This site, on a toxin-antitoxin system protein from Bacillota, asks a binder to handle charge and grease side by side. Its strands mix lysines and arginines with hydrophobic residues, and a neighbouring helix sets leucine and phenylalanine beside two aspartates. Covering the nonpolar parts risks taking water away from charged groups, which then need other partners.

Target sequence: MSQIDTLKQRILMMPKDFTYREAKKLLESMGFQEKNQGKTSGSRVKFYREMDKRVISLHKPHPGDIMKQYSVKLLVDFLKDLGEL

Starting binder, a nanobody (VHH): QVQLVESGGGMVQPGGSLRLSCAASGFTFSDYVMAWVRRAPGKGPEWVSTIDDDGSIIYYADSVKGRFTISRDNAKNTLYLQMNSLKPEDTALYYCARDQSGYYYGPTISKYYWGQGTQVTVSS

In silico complex, binder last:
Amino acid sequence: MSQIDTLKQRILMMPKDFTYREAKKLLESMGFQEKNQGKTSGSRVKFYREMDKRVISLHKPHPGDIMKQYSVKLLVDFLKDLGEL
Amino acid sequence: QVQLVESGGGMVQPGGSLRLSCAASGFTFSDYVMAWVRRAPGKGPEWVSTIDDDGSIIYYADSVKGRFTISRDNAKNTLYLQMNSLKPEDTALYYCARDQSGYYYGPTISKYYWGQGTQVTVSS
């Protein structure tokens, strides 16, 4: 079982300790790129994929690295809509 | 209540230009990805263009690339579509659309809030 397959199984359980680092790793494994701009736009970070023109905007946790349950659900719904989960 | 009110449609000859506006209220406009969708007579909805919350990521349907320009003014809660070099096949009811969550569905438009639409008619 791959490290990515483990992350997919983990996020589907809606864990209370899913981290931004895990979300980034999962998204990047699917071809998404993190958009980093030098502008101050609060805690929002974007991931985009040119192949199918998908974008997701997530709140980066602060302080810490644990994502809010709302953000985990948003990510799960997004990935299910894409057929990646 | 989420409200999206489109305006700026009209009749124009082929090759002409129109600028559509969409006034948004009932939500924090600057937090949302926005899109234009159109519905031609007798056809289903067609995605036209998407702009992310700060305008840094923009996508267009192949059929409008180079002719249409999406933009937004977050201080005025307004979305725009500049339409140049209009063709008869651009005739449609144009809708301003907001995604439900913070991500862009692309052609999967069932997940958007919709305005009432503004009619664009391109004919000689």
């Amino acid at each position: 079982m791959s490290q990515i397959d483990t992350l997919k199984q983990r996020i589907l359980m809606m864990p209370k300790d899913f981290t931004y680092r895990e979300a980034k790793k999962l998204l990047e494994s699917m071809g998404f790129q993190e958009k980093n701009q030098g502008k101050t736009s609060g805690s929002r970070v974007k991931f985009y994929r040119e192949m199918d023109k998908r974008v997701i905007s997530l709140h980066k946790p602060h302080p810490g690295d644990i994502m809010k349950q709302y953000s985990v659900k948003l990510l799960v719904d997004f990935l299910k809509d894409l057929g990646e989960l | 209540q989420v409200q999206l009110v489109e305006s700026g449609g009209g009749m124009v000859q082929p090759g002409g230009s129109l600028r559509l506006s969409c006034a948004a209220s009932g939500f924090t406009f600057s937090d949302y990805v926005m899109a234009w969708v159109r519905r031609a007579p007798g056809k289903g909805p067609e995605w036209v263009s998407t702009i992310d919350d700060d305008g840094s990521i923009i996508y267009y349907a192949d059929s409008v690339k180079g002719r249409f320009t999406i933009s937004r003014d977050n201080a005025k809660n307004t979305l725009y579509l500049q339409m140049n070099s209009l063709k008869p096949e651009d005739t449609a009811l144009y809708y301003c659309a907001r995604d439900q969550s913070g991500y862009y569905y692309g052609p999967t438009i069932s997940k958007y809030y919709w305005g009432q639409g503004t009619q664009v008619t391109v004919s000689s």

Residues are numbered sequentially along each chain, not by an antibody scheme. All structures here, and all verdicts on whether a mutation helps, hurts or changes nothing, are computed rather than measured.

## Candidate 1: Y104→M

This CDR3 mutation is predicted to leave binding about the same. Y104 only grazes the target's R54, V55 and F78, whereas methionine rests against V55 and forms a backbone-to-backbone hydrogen bond with it. The closer fit brings no clear gain, so the starting sequence remains the working design.

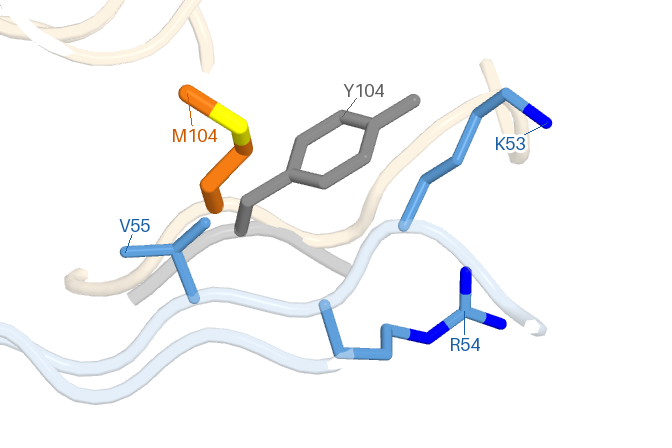
Y104→M near target K53, R54 and V55, with the old side chain in gray, the new one in orange and target residues in blue. Dashes in these pictures mark polar contacts in a single prediction; the description keeps to bonds found in a majority of the models.

## Candidate 2: S56→D + I57→E + Y103→D

Adding these three acids is predicted to diminish binding. In the working design, I57 lies against the target's K35, K46, Y48 and V55, and Y103 against its L74. The variant cannot be placed reliably on the target. Plausibly, carboxylates are poor substitutes for that packing even with lysines nearby, though the three effects cannot be separated.

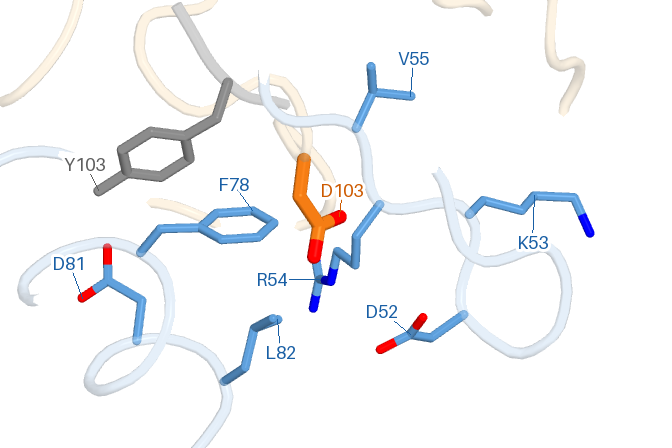
Y103→D, overlaid on the earlier design's pose, with target R54, V55, F78 and D81 among the residues drawn.

## Candidate 3: D54→T + Y105→R + T108→S

This combination is predicted to be harmful. The binder's D54 has a salt bridge to target K46, which threonine cannot make, while Y105 and T108 just brush target R54. No dependable bound structure emerges, so it is only an inference that losing the bridge, or bringing one arginine near another, does the damage.

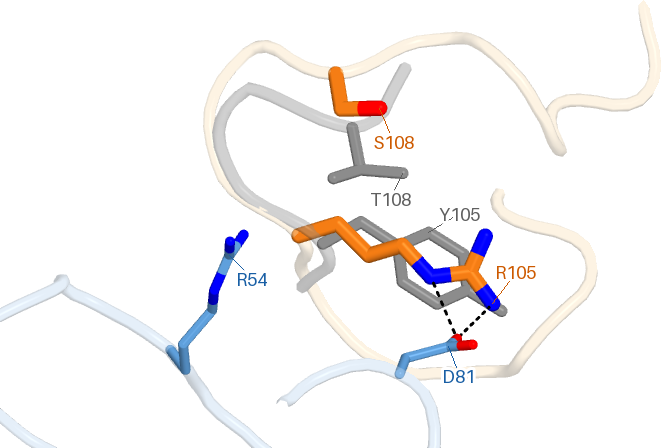
Y105→R and T108→S beside target R54 and D81.

## Candidate 4: D53→P + S56→G + Y103→N

Predicted binding falls with these mutations. Proline removes the charge with which D53 bridges the target's R44 and K46, and asparagine replaces the ring that touches target L74. The new contacts are too uncertain to read. Proline and glycine might also reshape CDR2, since one restricts the backbone and the other loosens it.

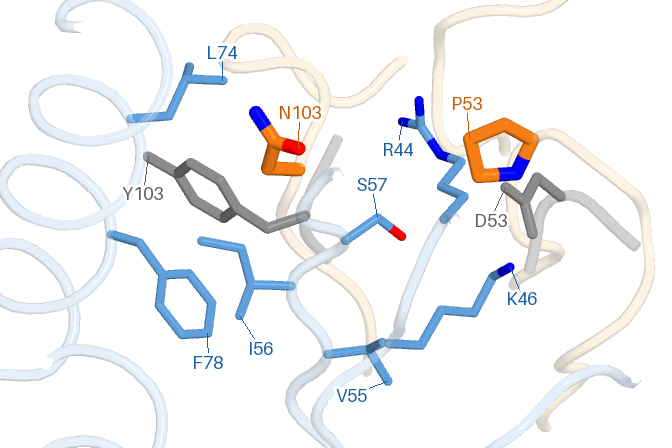
Y103→N and D53→P, shown with target R44, K46, S57, L74 and their neighbours.

## Candidate 5: Y59→F + Y103→N

This pair is predicted to boost binding, and it becomes the working design. Y59 contacts the target's E50 and K53; F59 keeps both and adds Y48 and V55, suggesting that the ring settles onto more nonpolar surface without its hydroxyl. N103 still touches target L74, and gains a hydrogen bond to Y70 and a backbone pairing with S57. The binder's D52 loses its packing against target K46.

CDR3 also sits differently now, with Y104 lying against the target's helix. Neither mutation is tested alone, so the credit belongs to the pair.

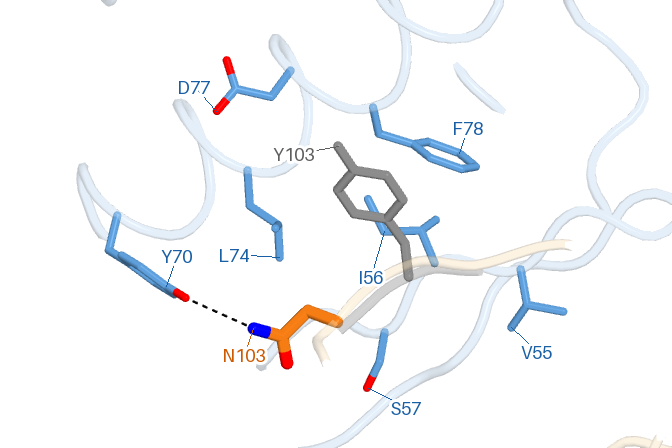
Y103→N among target residues including S57, Y70 and L74.

## Candidate 6: Y104→M

On the new working design, Y104→M is predicted to be harmful. Here Y104 covers the target's I56, L74, D77 and F78 and hydrogen bonds to D81. Methionine retains only L74 and F78, and has no hydroxyl to offer the aspartate. The mutation that is harmless in candidate 1 probably costs more here because the tyrosine now has more to do.

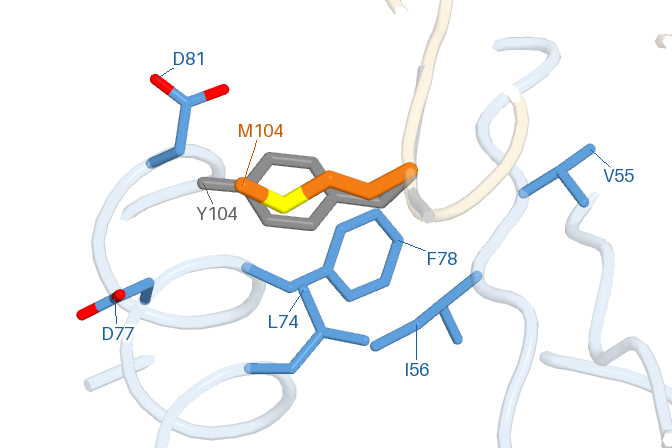
Y104→M facing target I56, L74, D77, F78 and D81.

## Candidate 7: I57→Y + Y104→V + G106→Q

Together these are predicted to diminish binding. I57 normally fits against target K46, Y48 and V55, and G106 skims K53 and R54. With no trustworthy pose for the variant, the reasons are tentative: valine is probably too short to reproduce Y104's helix contacts, and the larger residues at 57 and 106 may crowd the interface.

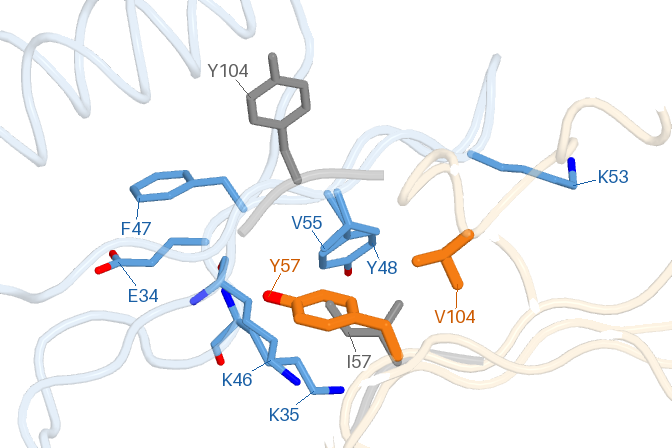
Y104→V and I57→Y superimposed on the earlier pose, with target K35, K46, Y48, K53 and V55.

## Candidate 8: P107→Y

Tyrosine at 107 is predicted to weaken binding. Proline leans on target K53, while its replacement makes only glancing contact with the target's D52 and R54. Two hydrogen bonds also disappear, from N103 to target Y70 and from Y104 to target D81. That spread suggests the rigid proline helps position the rest of CDR3.

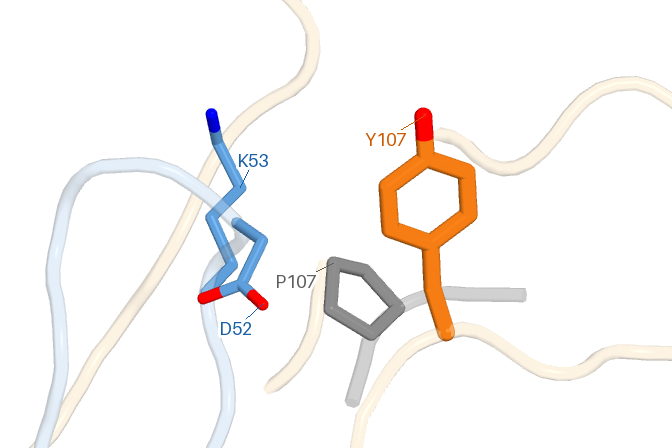
P107→Y next to target D52 and K53.

## Candidate 9: F59→Y + Y104→M

A large loss of binding is predicted for this pair. It alters both F59's patch on target Y48, E50, K53 and V55 and Y104's patch on the helix, and the variant has no reliable placement. The drop exceeds that for Y104→M alone in candidate 6, which argues that phenylalanine suits position 59 better in this background.

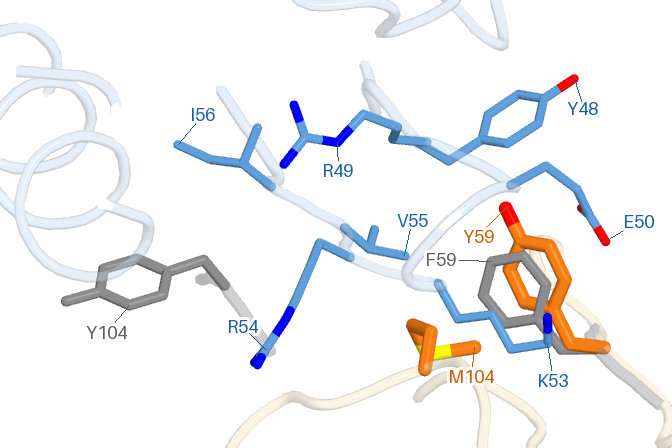
Y104→M and F59→Y laid onto the earlier pose, near target Y48, E50, K53, V55 and I56.

## Candidate 10: D53→T

This single CDR2 mutation is predicted to diminish binding sharply. D53 forms salt bridges with both R44 and K46 of the target, and neutral threonine can form neither. Although the variant's own contacts are unresolved, the loss traces to one position, most likely to the missing charge beside two basic side chains.

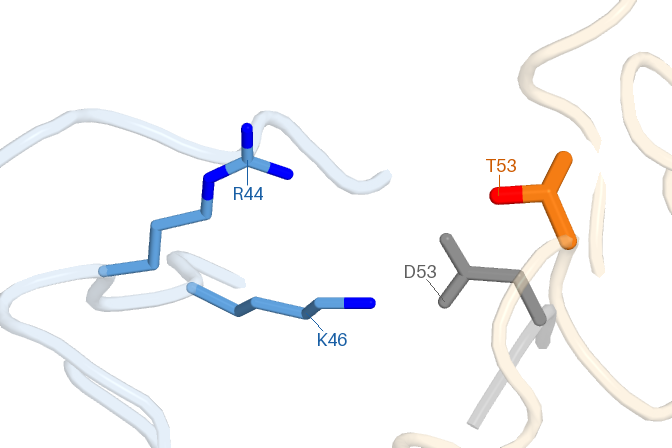
D53→T with target R44 and K46.

## Candidate 11: S56→Q + F59→Q + Y104→I

These three are predicted to be very harmful. In the working design, S56 hydrogen bonds to target K46, while F59 and Y104 supply broad aromatic contacts. No convincing complex is modelled for the variant. Removing both rings is a reasonable explanation, but the longer side chain at 56 could contribute too.

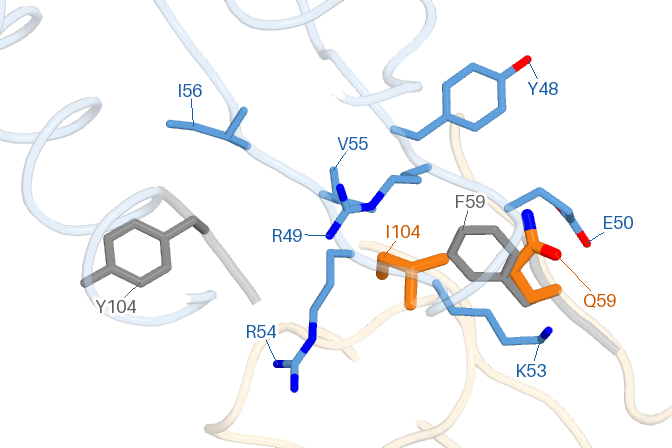
Y104→I and F59→Q overlaid on the earlier pose, with target Y48, E50, K53, V55 and I56.

## Candidate 12: N103→Y + Y104→M + T108→D

This set is predicted to be helpful, and all three mutations join F59 in the working design. Y103 gives up asparagine's hydrogen bonds to target S57 and Y70 but covers I56, L74 and F78, much as Y104 did. M104 takes over the packing and backbone pairing with target V55 from Y105, and G102 now pairs with S57. Where T108 hardly reaches target R54, D108 forms a salt bridge. Elsewhere, the binder's D52 regains packing on target K46, and F59 loses contact with Y48.

In effect, three CDR3 jobs each pass to the preceding residue. Methionine may be acceptable here, as in candidate 1, because it sits on V55 with a tyrosine next door to face the helix. The gain cannot be assigned to any one mutation.

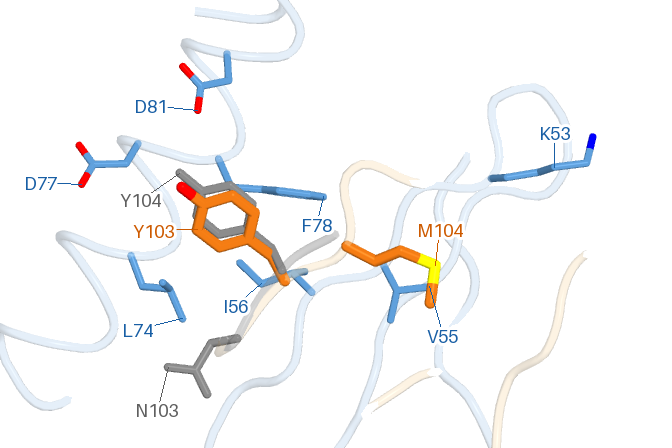
N103→Y and Y104→M against target V55, I56, L74, F78 and nearby residues.

## Candidate 13: D53→F + F59→Y + G102→A

Binding is predicted to diminish with this trio. F53 still lies against target R44 and K46, but without the salt bridges, and the neighbouring D52 loses its packing on K46. Y59 gains a hydrogen bond to target E50 while giving up V55. A102 keeps the backbone bond to target S57 and adds contact with L74. The lost charge is a likely culprit given candidate 10, though it is not isolated here.

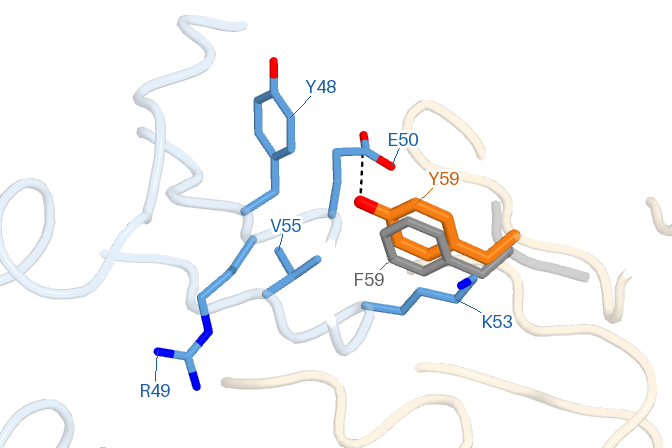
F59→Y beside target Y48, R49, E50, K53 and V55.

## Candidate 14: Y105→S

Serine at 105 is predicted to boost binding and is carried forward. Y105 touches and hydrogen bonds to target D81; serine drops both interactions and keeps only the backbone hydrogen bond to R54. Those losses do not explain an improvement. In the resulting model, however, Y103 hydrogen bonds to D81, so removing one bulky ring may let the other sit better.

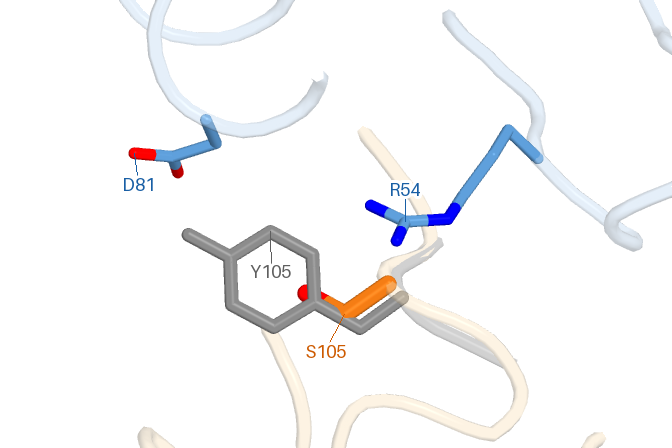
Y105→S with target R54 and D81.

## Candidate 15: P107→Y

In this background, P107→Y is predicted to be harmful. The tyrosine keeps proline's contact with target K53 and adds the target's D52, but the binder's framework residue W47 loses its hold on K53. As in candidate 8, replacing the proline costs an interaction elsewhere, consistent with a role in shaping the loop.

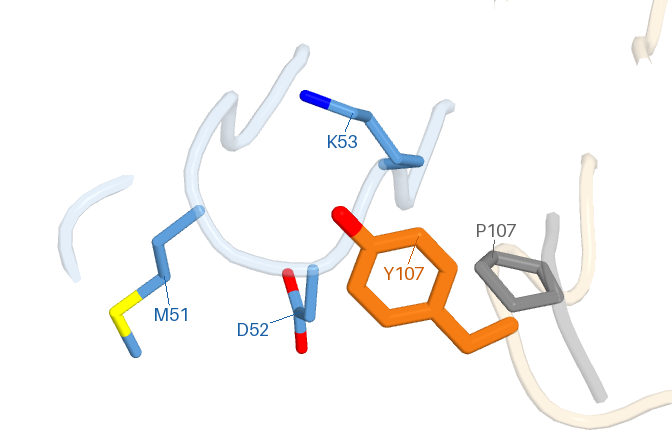
P107→Y near target M51, D52 and K53.

## Candidate 16: G102→I

Isoleucine at 102 is predicted to diminish binding greatly. It gains contact with target L74 but loses glycine's backbone pairing with S57. Alanine preserves that bond in candidate 13, so the trouble may be that a larger, β-branched side chain keeps the two backbones apart.

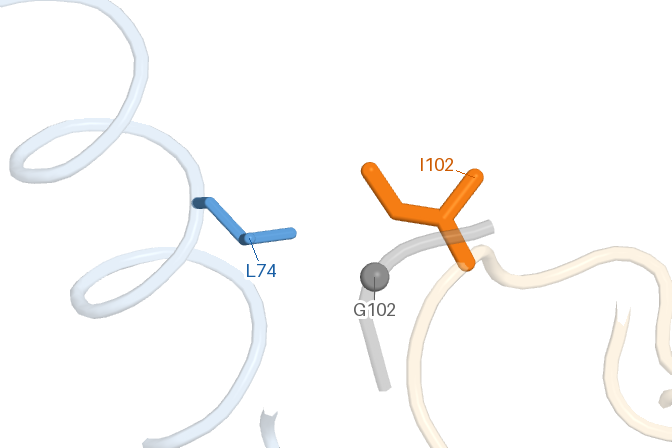
G102→I beside target L74.

## What the predictions favor

The best design overall is candidate 14, which differs from the start by Y59→F + Y104→M + Y105→S + T108→D. It is predicted to bind far better than the start, with moderate confidence in the modelled interface.

Final sequence: QVQLVESGGGMVQPGGSLRLSCAASGFTFSDYVMAWVRRAPGKGPEWVSTIDDDGSIIFYADSVKGRFTISRDNAKNTLYLQMNSLKPEDTALYYCARDQSGYMSGPDISKYYWGQGTQVTVSS

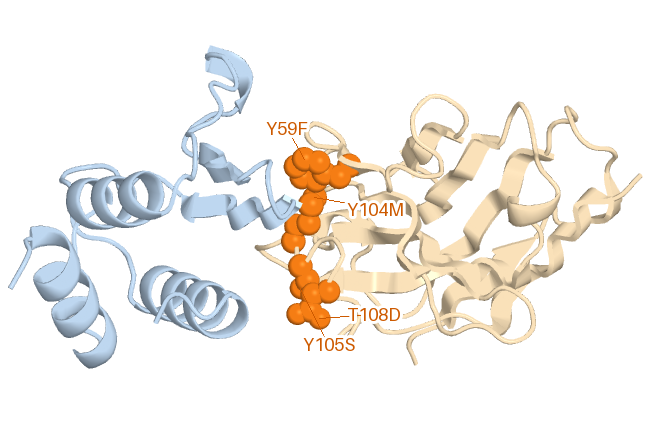
The whole final complex, with the target in pale blue, the binder in pale orange and side chains that differ from the start as orange spheres.

In CDR2, the predictions favor acids aimed at the target's basic pair. The binder's D52, D53 and D54 all form salt bridges with K46, and D53, the best supported of the three, also reaches R44. Beside them, the favored design has a small hydrogen-bonding S56 and nonpolar packing from I57 and F59.

In CDR3, they favor a backbone that can pair with the target's strand: G102 with S57 and M104 with V55, followed by a small serine at 105 bonded to R54. They also favor one tyrosine covering target I56, L74 and F78 and hydrogen bonding to D81, a job done from 103 or 104 depending on how the loop sits. P107 and W47 rest on target K53, and K111 pairs with D81. The case for D108 is weaker, since it is never tested alone and its salt bridge is absent from the final model.

The changes to avoid, by these predictions, are neutralizing D53, putting a bulky branched residue at 102, swapping P107 for tyrosine, and removing the helix-facing tyrosine without another to take its place. Extra acids look useful where they meet a basic partner, and risky where they replace nonpolar packing.